The target was Alba, a DNA/RNA-binding protein from TACK group archaea: MSKANKKTEEENVAEQKEAAPSAPQKKSEPNVIYIGKKGVMAYVLSAVLQLSQSPFVVLKSRGRAISKAVDVSQVLINRFGDGKYFVKEVNLGTETLQAPDGTSRNVSTIDIVVSKKA

The starting binder was a nanobody: QVQLVESGGGLVQAGGSLRLSCAASGSPYSFDTMGWYRQAPGKERELVAAIEYGDIRIYADSVKGRFTISRDNAKNTVYLQMNSLKPEDTAVYYCNFFYDKGGTPFPNAEMYWGKGTPVTVSS

Folding the sequences together gives this model.
């Protein structure tokens, strides 16, 4: 009974619940895109797919990735959506993160809500 | 001047396969993102699949598991292998290449579109 695979998911298995730190915590939040190391266009195109199915998408980012999240939002509204996409909301914040050496660090965060006009 | 040359469209029975290709000629550079969109009569153009330079692939839910996108950077070419075709895949398919010219602000980038290749899937 092999799981129909895939994913991103080369580490299968739903068997080690809380001891499974890998991919499984990527709980689907269908309208949220976490901005990381991929190129700007990968996130732009993921957002285009979300906006084809939903009235908005949230671009979430922190630290050095914040500038990339802003770029993603601007490519979306200027090159896609035919004038129908706009930035509805921007929320700024701070998170405290634990570094591998046990120290804590604060990082800036941003959530950018891009919506479709009716 | 950059020209996108598409090939591989046509008429096919449901359950069949087609392979689309699109090559950029006249380009002195590598593209950041290559992709395929489609437009059926009376519908908006929709993204089907895209692949960025680092091999990250993005698919619409309606084609996952049936379509595979790939690219050959040396030839500036993108491919779309379309298997298990259904009548609802009938559309004109357009390739799209994205190149970031650099500079600031970042949205100073060029997008290139092919002229489209029709795909018809009959029952």
């Amino acid at each position: 009974m092999s799981k129909a695979n895939k994913k991103t998911e080369e580490e299968n298995v739903a068997e080690q619940k809380e001891a499974a730190p890998s991919a499984p915590q990527k709980k689907s939040e269908p309208n949220v895109i976490y901005i990381g190391k991929k190129g700007v266009m990968a996130y732009v195109l993921s957002a285009v797919l979300q906006l084809s199915q939903s009235p908005f998408v949230v671009l979430k980012s922190r630290g050095r990735a914040i500038s990339k999240a802003v770029d993603v939002s601007q490519v979306l509204i200027n090159r896609f959506g035919d004038g129908k996409y706009f930035v509805k909301e921007v929320n700024l914040g701070t998170e405290t993160l634990q570094a591998p050496d046990g120290t804590s660090r604060n990082v800036s965060t941003i959530d950018i809500v891009v919506s479709k006009k009716a | 001047q950059v020209q996108l040359v598409e090939s591989g469209g046509g008429l096919v029975q449901a359950g069949g396969s087609l392979r689309l290709s699109c090559a950029a000629s006249g380009s002195p550079y590598s593209f950041d993102t290559m992709g395929w969109y489609r437009q059926a009569p009376g519908k908006e153009r929709e993204l089907v699949a895209a692949i960025e330079y680092g091999d990250i692939r993005i698919y619409a839910d309606s084609v996952k598991g049936r379509f595979t996108i790939s690219r050959d950077n040396a030839k500036n070419t993108v491919y779309l292998q379309m298997n298990s075709l259904k009548p609802e895949d009938t559309a004109v398919y357009y390739c799209n290449f994205f190149y970031d010219k650099g500079g600031t602000p970042f949205p100073n980038a060029e997008m290139y579109w092919g002229k489209g290749t029709p795909v018809t899937v009959s029952s």

The site lay mainly on helices, where the target's nonpolar V40, M41, A42, L45, L49 and V75 were flanked by charged residues such as K38, D71 and R79. Numbering runs sequentially along each chain, not by an antibody scheme. All structures and binding effects here came from computation, not experiment. Every swap was in the binder, and each mutant was compared with the best design so far, called the reference.

## Mutant 1: positions 98 and 106

The swaps, both in CDR3, were F to Y at position 98 and F to I at 106. The old rings lay against target M41 and V40, respectively. Predicted binding was essentially unchanged, and the starting design remained the reference. Y98 still met M41, while I106 reached target D71 and V75 in a shifted pose, perhaps an even trade.

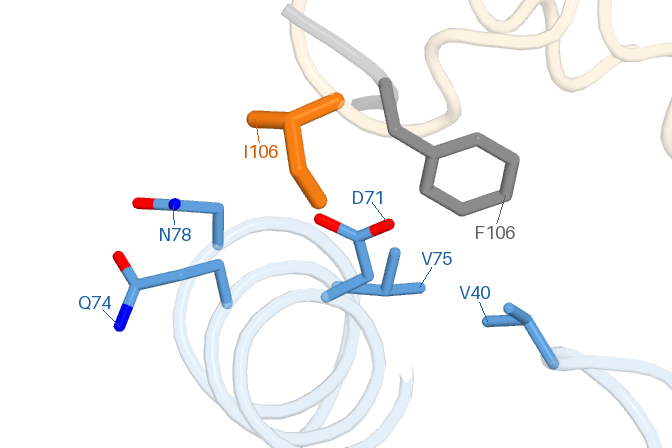
F to I at 106 near target V40, D71 and V75, with the old side chain gray, the new one orange and target residues blue. Here and below, any dashes link polar atoms that lie close in one sampled model; only those that persist from model to model count as bonds in the text.

## Mutant 2: position 58

In CDR2, I to K at position 58 replaced a side chain resting on target A42, L45 and L49. Predicted binding improved, making this the reference. K58 contacted L45, L49 and target S46. Lysine's long hydrocarbon stem and polar tip probably suited this border between nonpolar and polar surface.

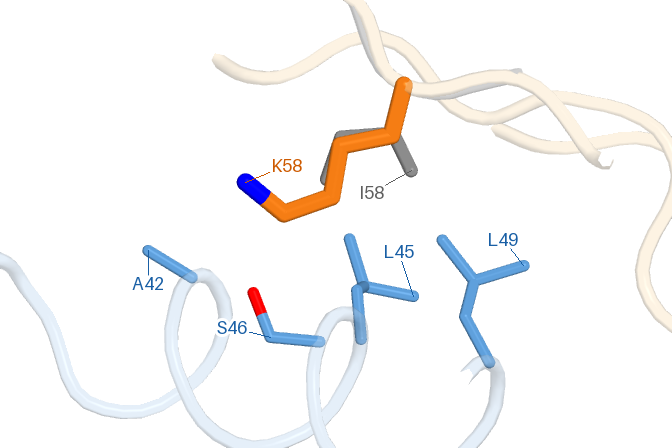
I to K at 58, with target A42, L45, S46 and L49.

## Mutant 3: position 59

Y to R at position 59 removed a CDR2 ring that only grazed target L49. Predicted affinity fell. R59 found no lasting partner, the binder shifted, and its framework D61 lost a hydrogen bond to target Q53. The effect was probably indirect.

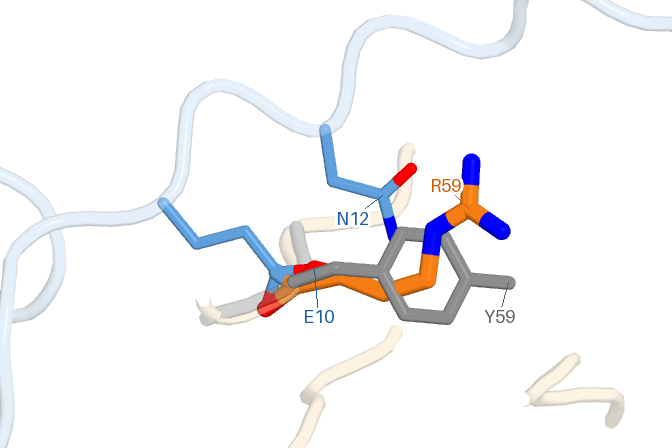
Y to R at 59, with target E10 and N12.

## Mutant 4: positions 52 and 105

This mutant combined E to Y at position 52, in CDR2, with P to Y at 105, in CDR3. E52 had touched target A42, and P105 target V40, D71 and V75. Predicted binding was much weaker. Y52 added target L45, but Y105 merely brushed D71 as the pose moved. Losing the compact proline's fit may have outweighed the gain.

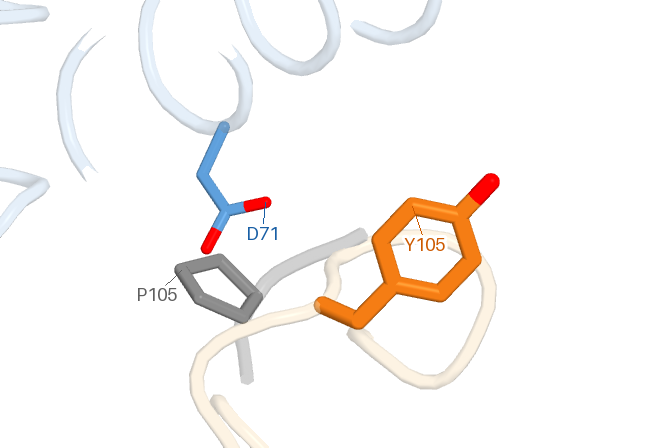
P to Y at 105, with target D71.

## Mutant 5: positions 58 and 59

K to T at position 58 came with Y to F at 59. The lysine had spanned target L45, S46 and L49, the last also grazed by the tyrosine. The mutant came out behind in the prediction. F59 still skimmed L49, but T58 kept only L45, suggesting that threonine was too short.

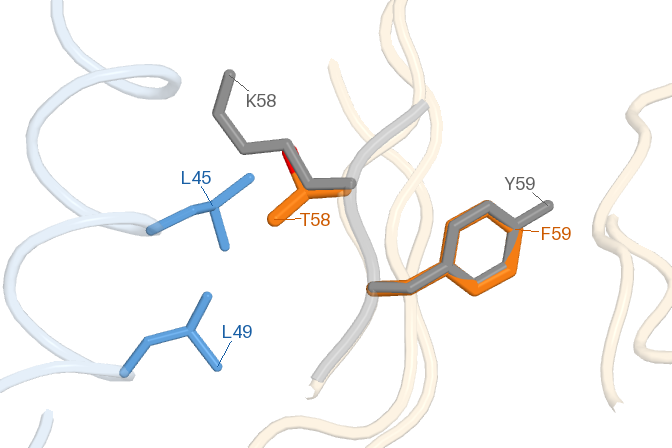
K to T at 58 and Y to F at 59, with target L45 and L49.

## Mutant 6: positions 98 and 109

The swaps were F to I at position 98, which touched target M41, and A to F at 109, in CDR3, whose backbone hydrogen-bonded to target R79. Predicted affinity rose, and both were carried forward. I98 kept M41, while F109 retained the bond and covered target V40, M41 and V75. Burying that nonpolar patch was the likely gain, though neither swap was tested alone.

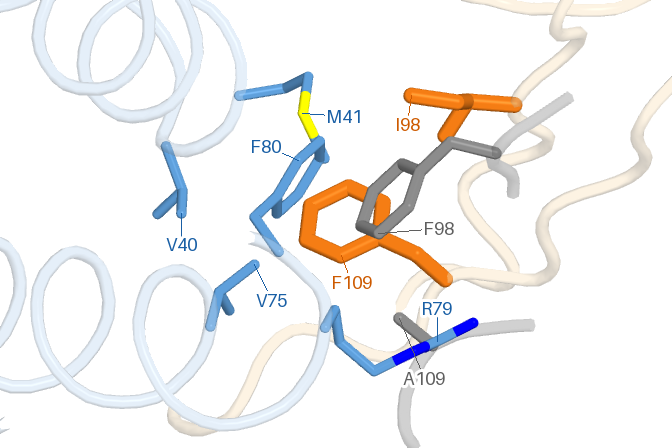
A to F at 109 and F to I at 98, with target V40, M41, V75 and R79.

## Mutant 7: positions 59 and 98

Y to D at position 59, at the fringe of target L49, accompanied I to L at 98, against target M41. Predicted binding was sharply reduced. Both new residues made the same contacts as the old, leaving the loss unexplained.

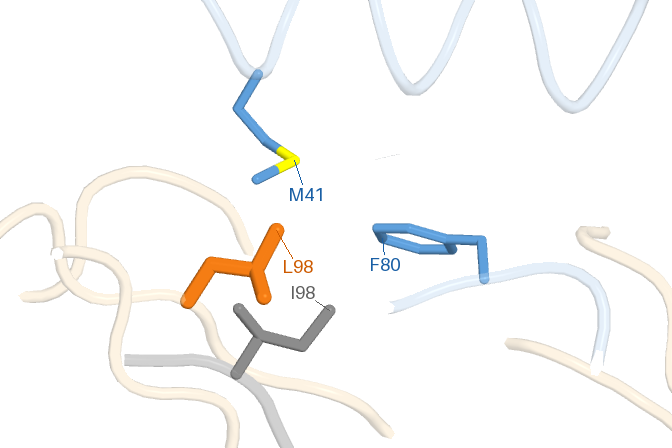
I to L at 98, with target M41 and F80.

## Mutant 8: positions 52 and 106

E to L at position 52 was paired with F to P at 106. The glutamate had rested on target A42, and the ring had by now only faint contact with target D71 and Q74. Predicted binding was stronger, giving a new reference. L52 nestled against target M41, A42 and L45, while P106 hardly met D71. Replacing a charge on nonpolar surface plausibly helped.

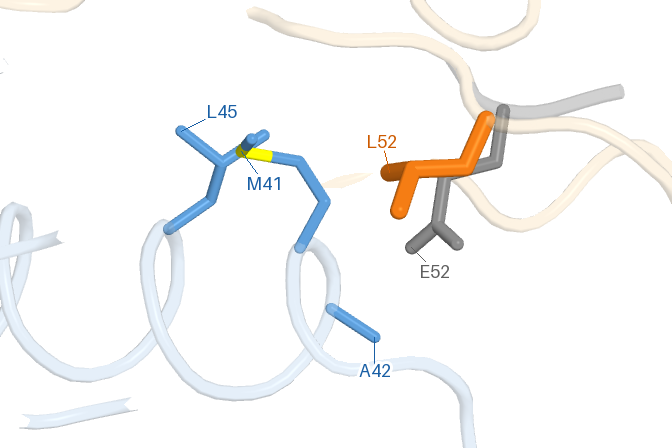
E to L at 52, with target M41, A42 and L45.

## Mutant 9: positions 52, 59, 98 and 109

The swaps were L to D at position 52, Y to F at 59, I to P at 98 and F to Y at 109. All the old residues touched target M41 except Y59, which skimmed target L49. Predicted affinity fell steeply. D52 left the nonpolar patch for a salt bridge with target K38, while P98 and Y109 kept their predecessors' contacts. The bridge may have been poor compensation, and proline may have strained the backbone.

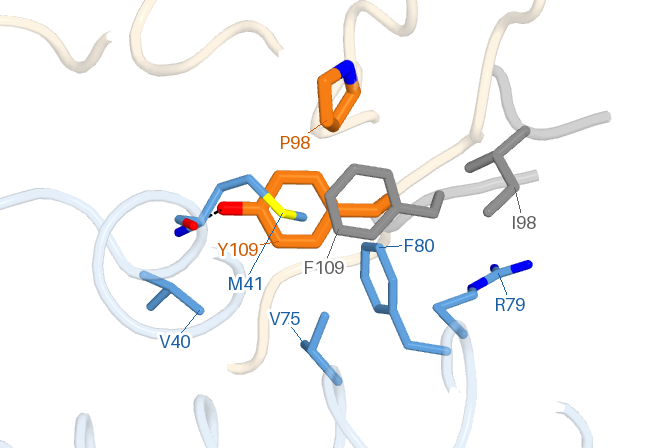
F to Y at 109 and I to P at 98, with target V40, M41, V75 and R79.

## Mutant 10: positions 107 and 108

In CDR3, P to F at position 107 joined N to H at 108. The proline had touched target V40 and D71; the asparagine had no regular partner. The prediction was about level, so neither was kept. F107 moved onto target N78 and R79, apparently exchanging one foothold for another, and H108 stayed free.

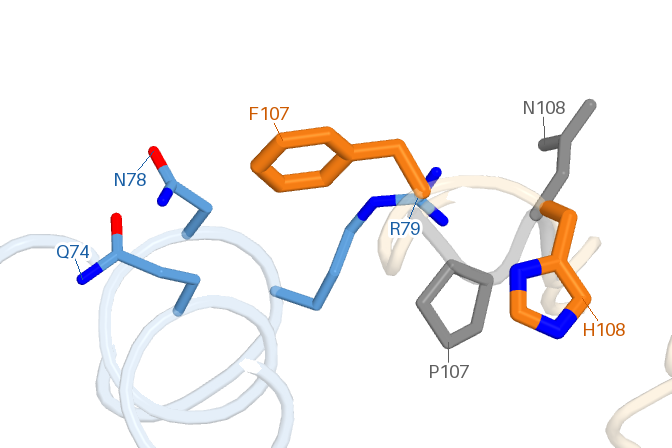
P to F at 107 and N to H at 108, with target Q74, N78 and R79.

## Mutant 11: positions 59 and 109

Y to M at position 59, beside target L49, was combined with F to D at 109, whose ring covered target V40, M41 and V75. The mutant came out far behind in the prediction. M59 remained peripheral, and D109 kept only the backbone bond to target R79. A small, charged side chain was probably ill suited to covering that patch.

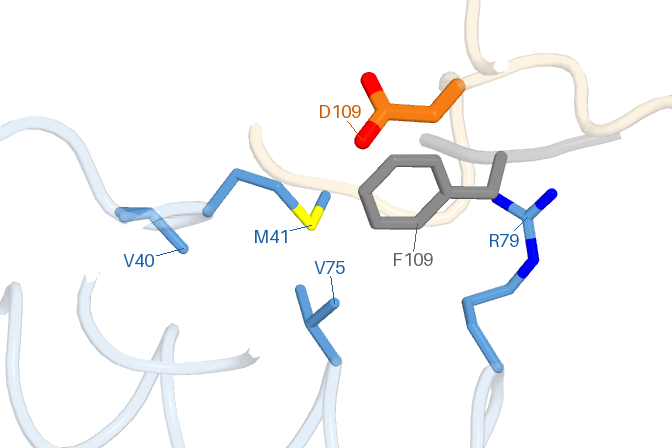
F to D at 109, with target V40, M41, V75 and R79.

## Mutant 12: positions 33, 56, 104 and 107

The swaps were T to V at position 33 in CDR1, I to E at 56 in CDR2, and T to N at 104 and P to F at 107 in CDR3. T33 had touched target M41, and P107 target V40 and D71; the others had no steady contact. Predicted binding improved, and this became the reference.

V33 added target L45, E56 formed a salt bridge with target K38, and N104 stayed free. F107 lay on target N78 and R79, while binder P106 settled onto target Q74 and V75. Extra packing and charge pairing could both have contributed.

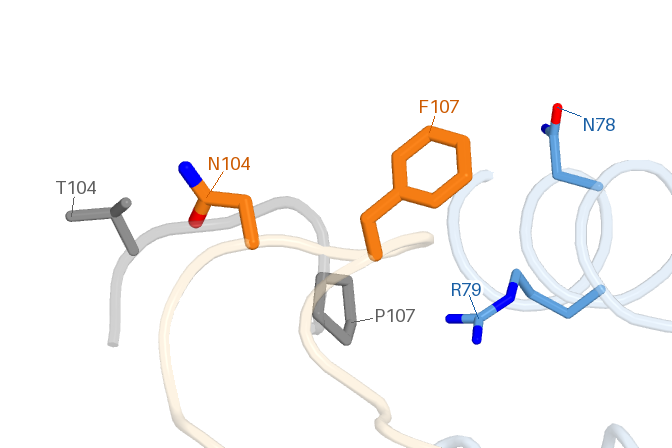
P to F at 107 and T to N at 104, with target N78 and R79.

## Mutant 13: positions 56 and 109

E to K at position 56 reversed the charge paired with target K38, and F to S at 109 removed the ring on target V40, M41 and V75. Predicted binding was greatly reduced. K56 lost contact, possibly repelled by K38, and S109 held only the backbone bond to target R79. Either loss could have mattered.

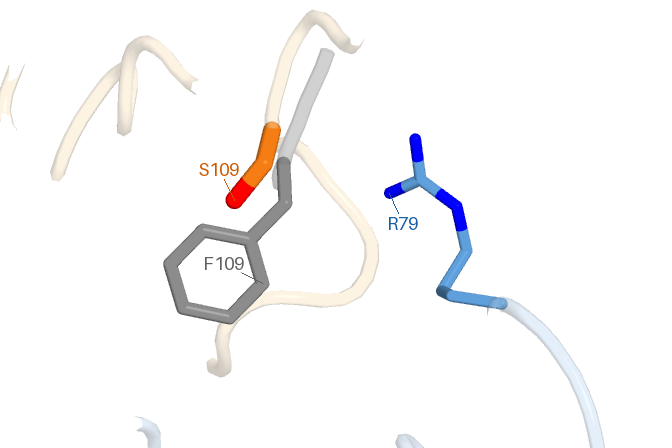
F to S at 109, with target R79.

## Mutant 14: positions 33, 52, 59 and 106

This mutant carried V to N at position 33, L to F at 52, Y to F at 59 and P to E at 106. V33 and L52 had shared target M41 and L45, Y59 had grazed target L49, and P106 had lain on target Q74, V75 and N78. Predicted affinity dropped heavily. F52 and F59 preserved the old contacts, but N33 disengaged and E106 sat near target D71. Lost packing and repulsion between the acids were likely causes.

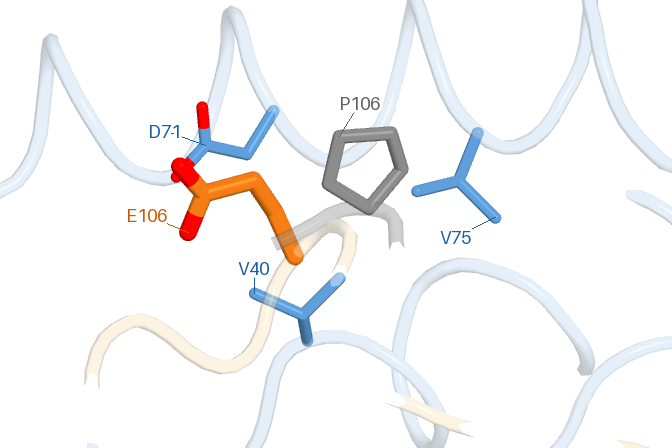
P to E at 106, with target V40, D71 and V75.

## Mutant 15: positions 52, 56, 58 and 109

The swaps were L to F at position 52, E to P at 56, K to L at 58 and F to V at 109. L52 and F109 had flanked target M41, E56 had paired with target K38, and K58 had hydrogen-bonded to target S46 and the backbone of A42. Predicted binding was weaker. F52 lost target L45, V109 missed the ring's nonpolar patch, and P56 and L58 could not supply the polar bonds. The cost was probably shared.

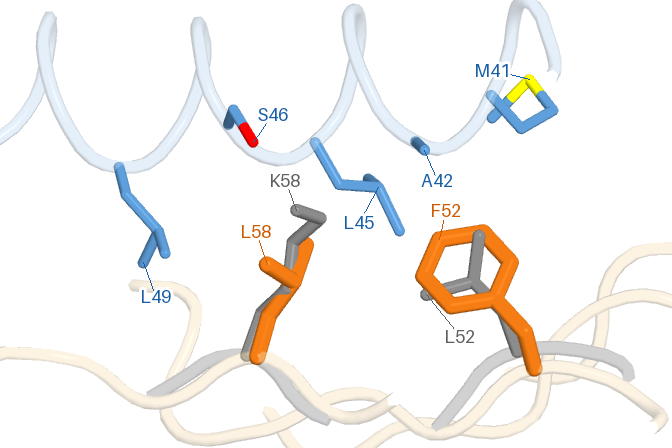
K to L at 58 and L to F at 52, with target M41, A42, L45 and S46.

## Mutant 16: positions 59 and 107

Y to R at position 59, near target L49, came with F to Y at 107, against target N78 and R79. Predicted binding was about the same, and the reference stood. Y107 added a hydrogen bond to N78, and R59 skimmed L49. The bond may have offset the arginine's cost in mutant 3, or that cost may have depended on context.

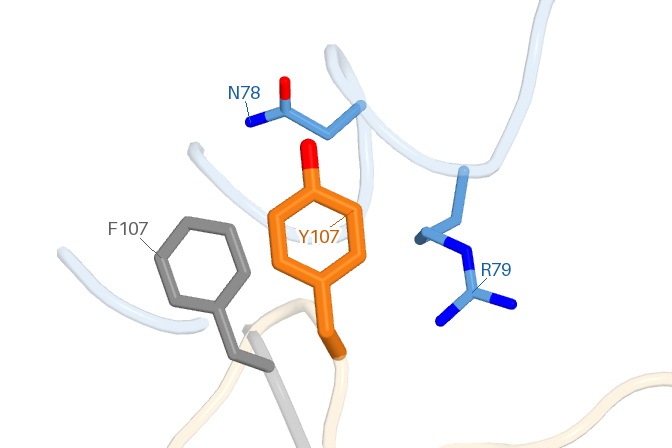
F to Y at 107, with target N78 and R79.

## Mutant 17: positions 50 and 52

In CDR2, A to I at position 50 accompanied L to W at 52. The alanine had just reached target L45, and the leucine had covered target M41, A42 and L45. Predicted affinity fell. Both new residues engaged the same surface, but the pose moved and binder V33 lost M41. The combined bulk may have crowded the interface.

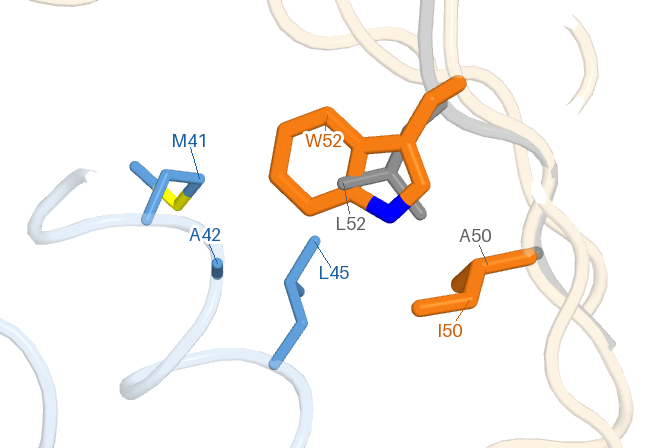
L to W at 52 and A to I at 50, with target M41, A42 and L45.

## Mutant 18: positions 52 and 56

L to V at position 52 shortened the residue on target M41, A42 and L45, and E to Q at 56 neutralized the partner of target K38. Predicted binding showed no clear change, so neither was adopted. V52 lost L45, and Q56 touched K38 without a salt bridge. New hydrogen bonds from binder Y53 to the backbone of target V40 and M41 may have compensated.

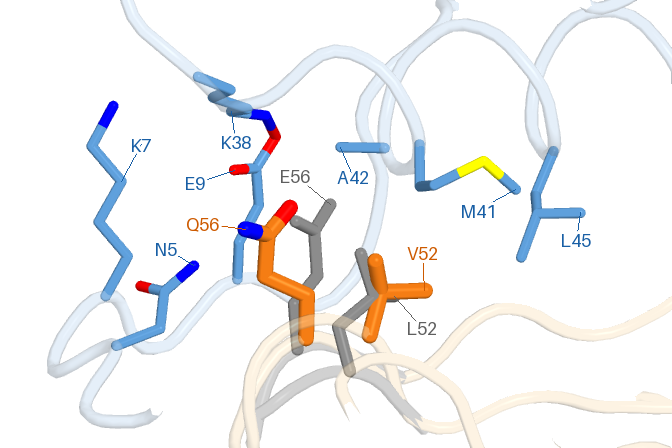
L to V at 52 and E to Q at 56, with target K38, M41, A42 and L45.

## What the target wanted

The best design was mutant 12, which also inherited the swaps of mutants 2, 6 and 8. Its predicted binding was far stronger than the start's, and its interface was modelled with confidence.

Its sequence was: QVQLVESGGGLVQAGGSLRLSCAASGSPYSFDVMGWYRQAPGKERELVAAILYGDERKYADSVKGRFTISRDNAKNTVYLQMNSLKPEDTAVYYCNFIYDKGGNPPFNFEMYWGKGTPVTVSS

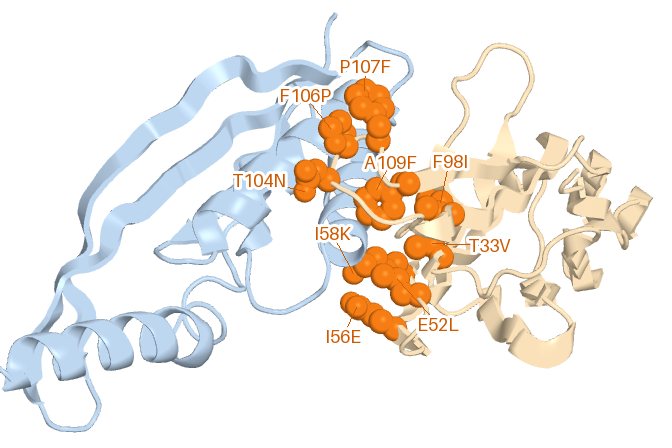
The final complex, with the target pale blue, the binder pale orange and side chains that differ from the start as orange spheres.

The predictions favored nonpolar cover around target M41: phenylalanine at binder position 109, reaching V40 and V75, and modest aliphatic side chains at 33 and 52, reaching L45. Binder P105, P106 and an aromatic ring at 107 lined the target helix from D71 to R79. At the rim, they favored lysine at 58 for packing and hydrogen bonding, and glutamate, or possibly glutamine, at 56 facing target K38. Unaltered binder E44, L47, D61 and M111 added contacts with target K84, L49, Q53 and F80, respectively.

The predictions disfavored mutants with small or charged residues at 109, aspartate at 52, lysine at 56, glutamate at 106 or added bulk at 50 and 52 together. No mutant replacing binder Y59 came out ahead in the prediction, despite its slight contact. Because most swaps came in groups, these preferences remained inferences.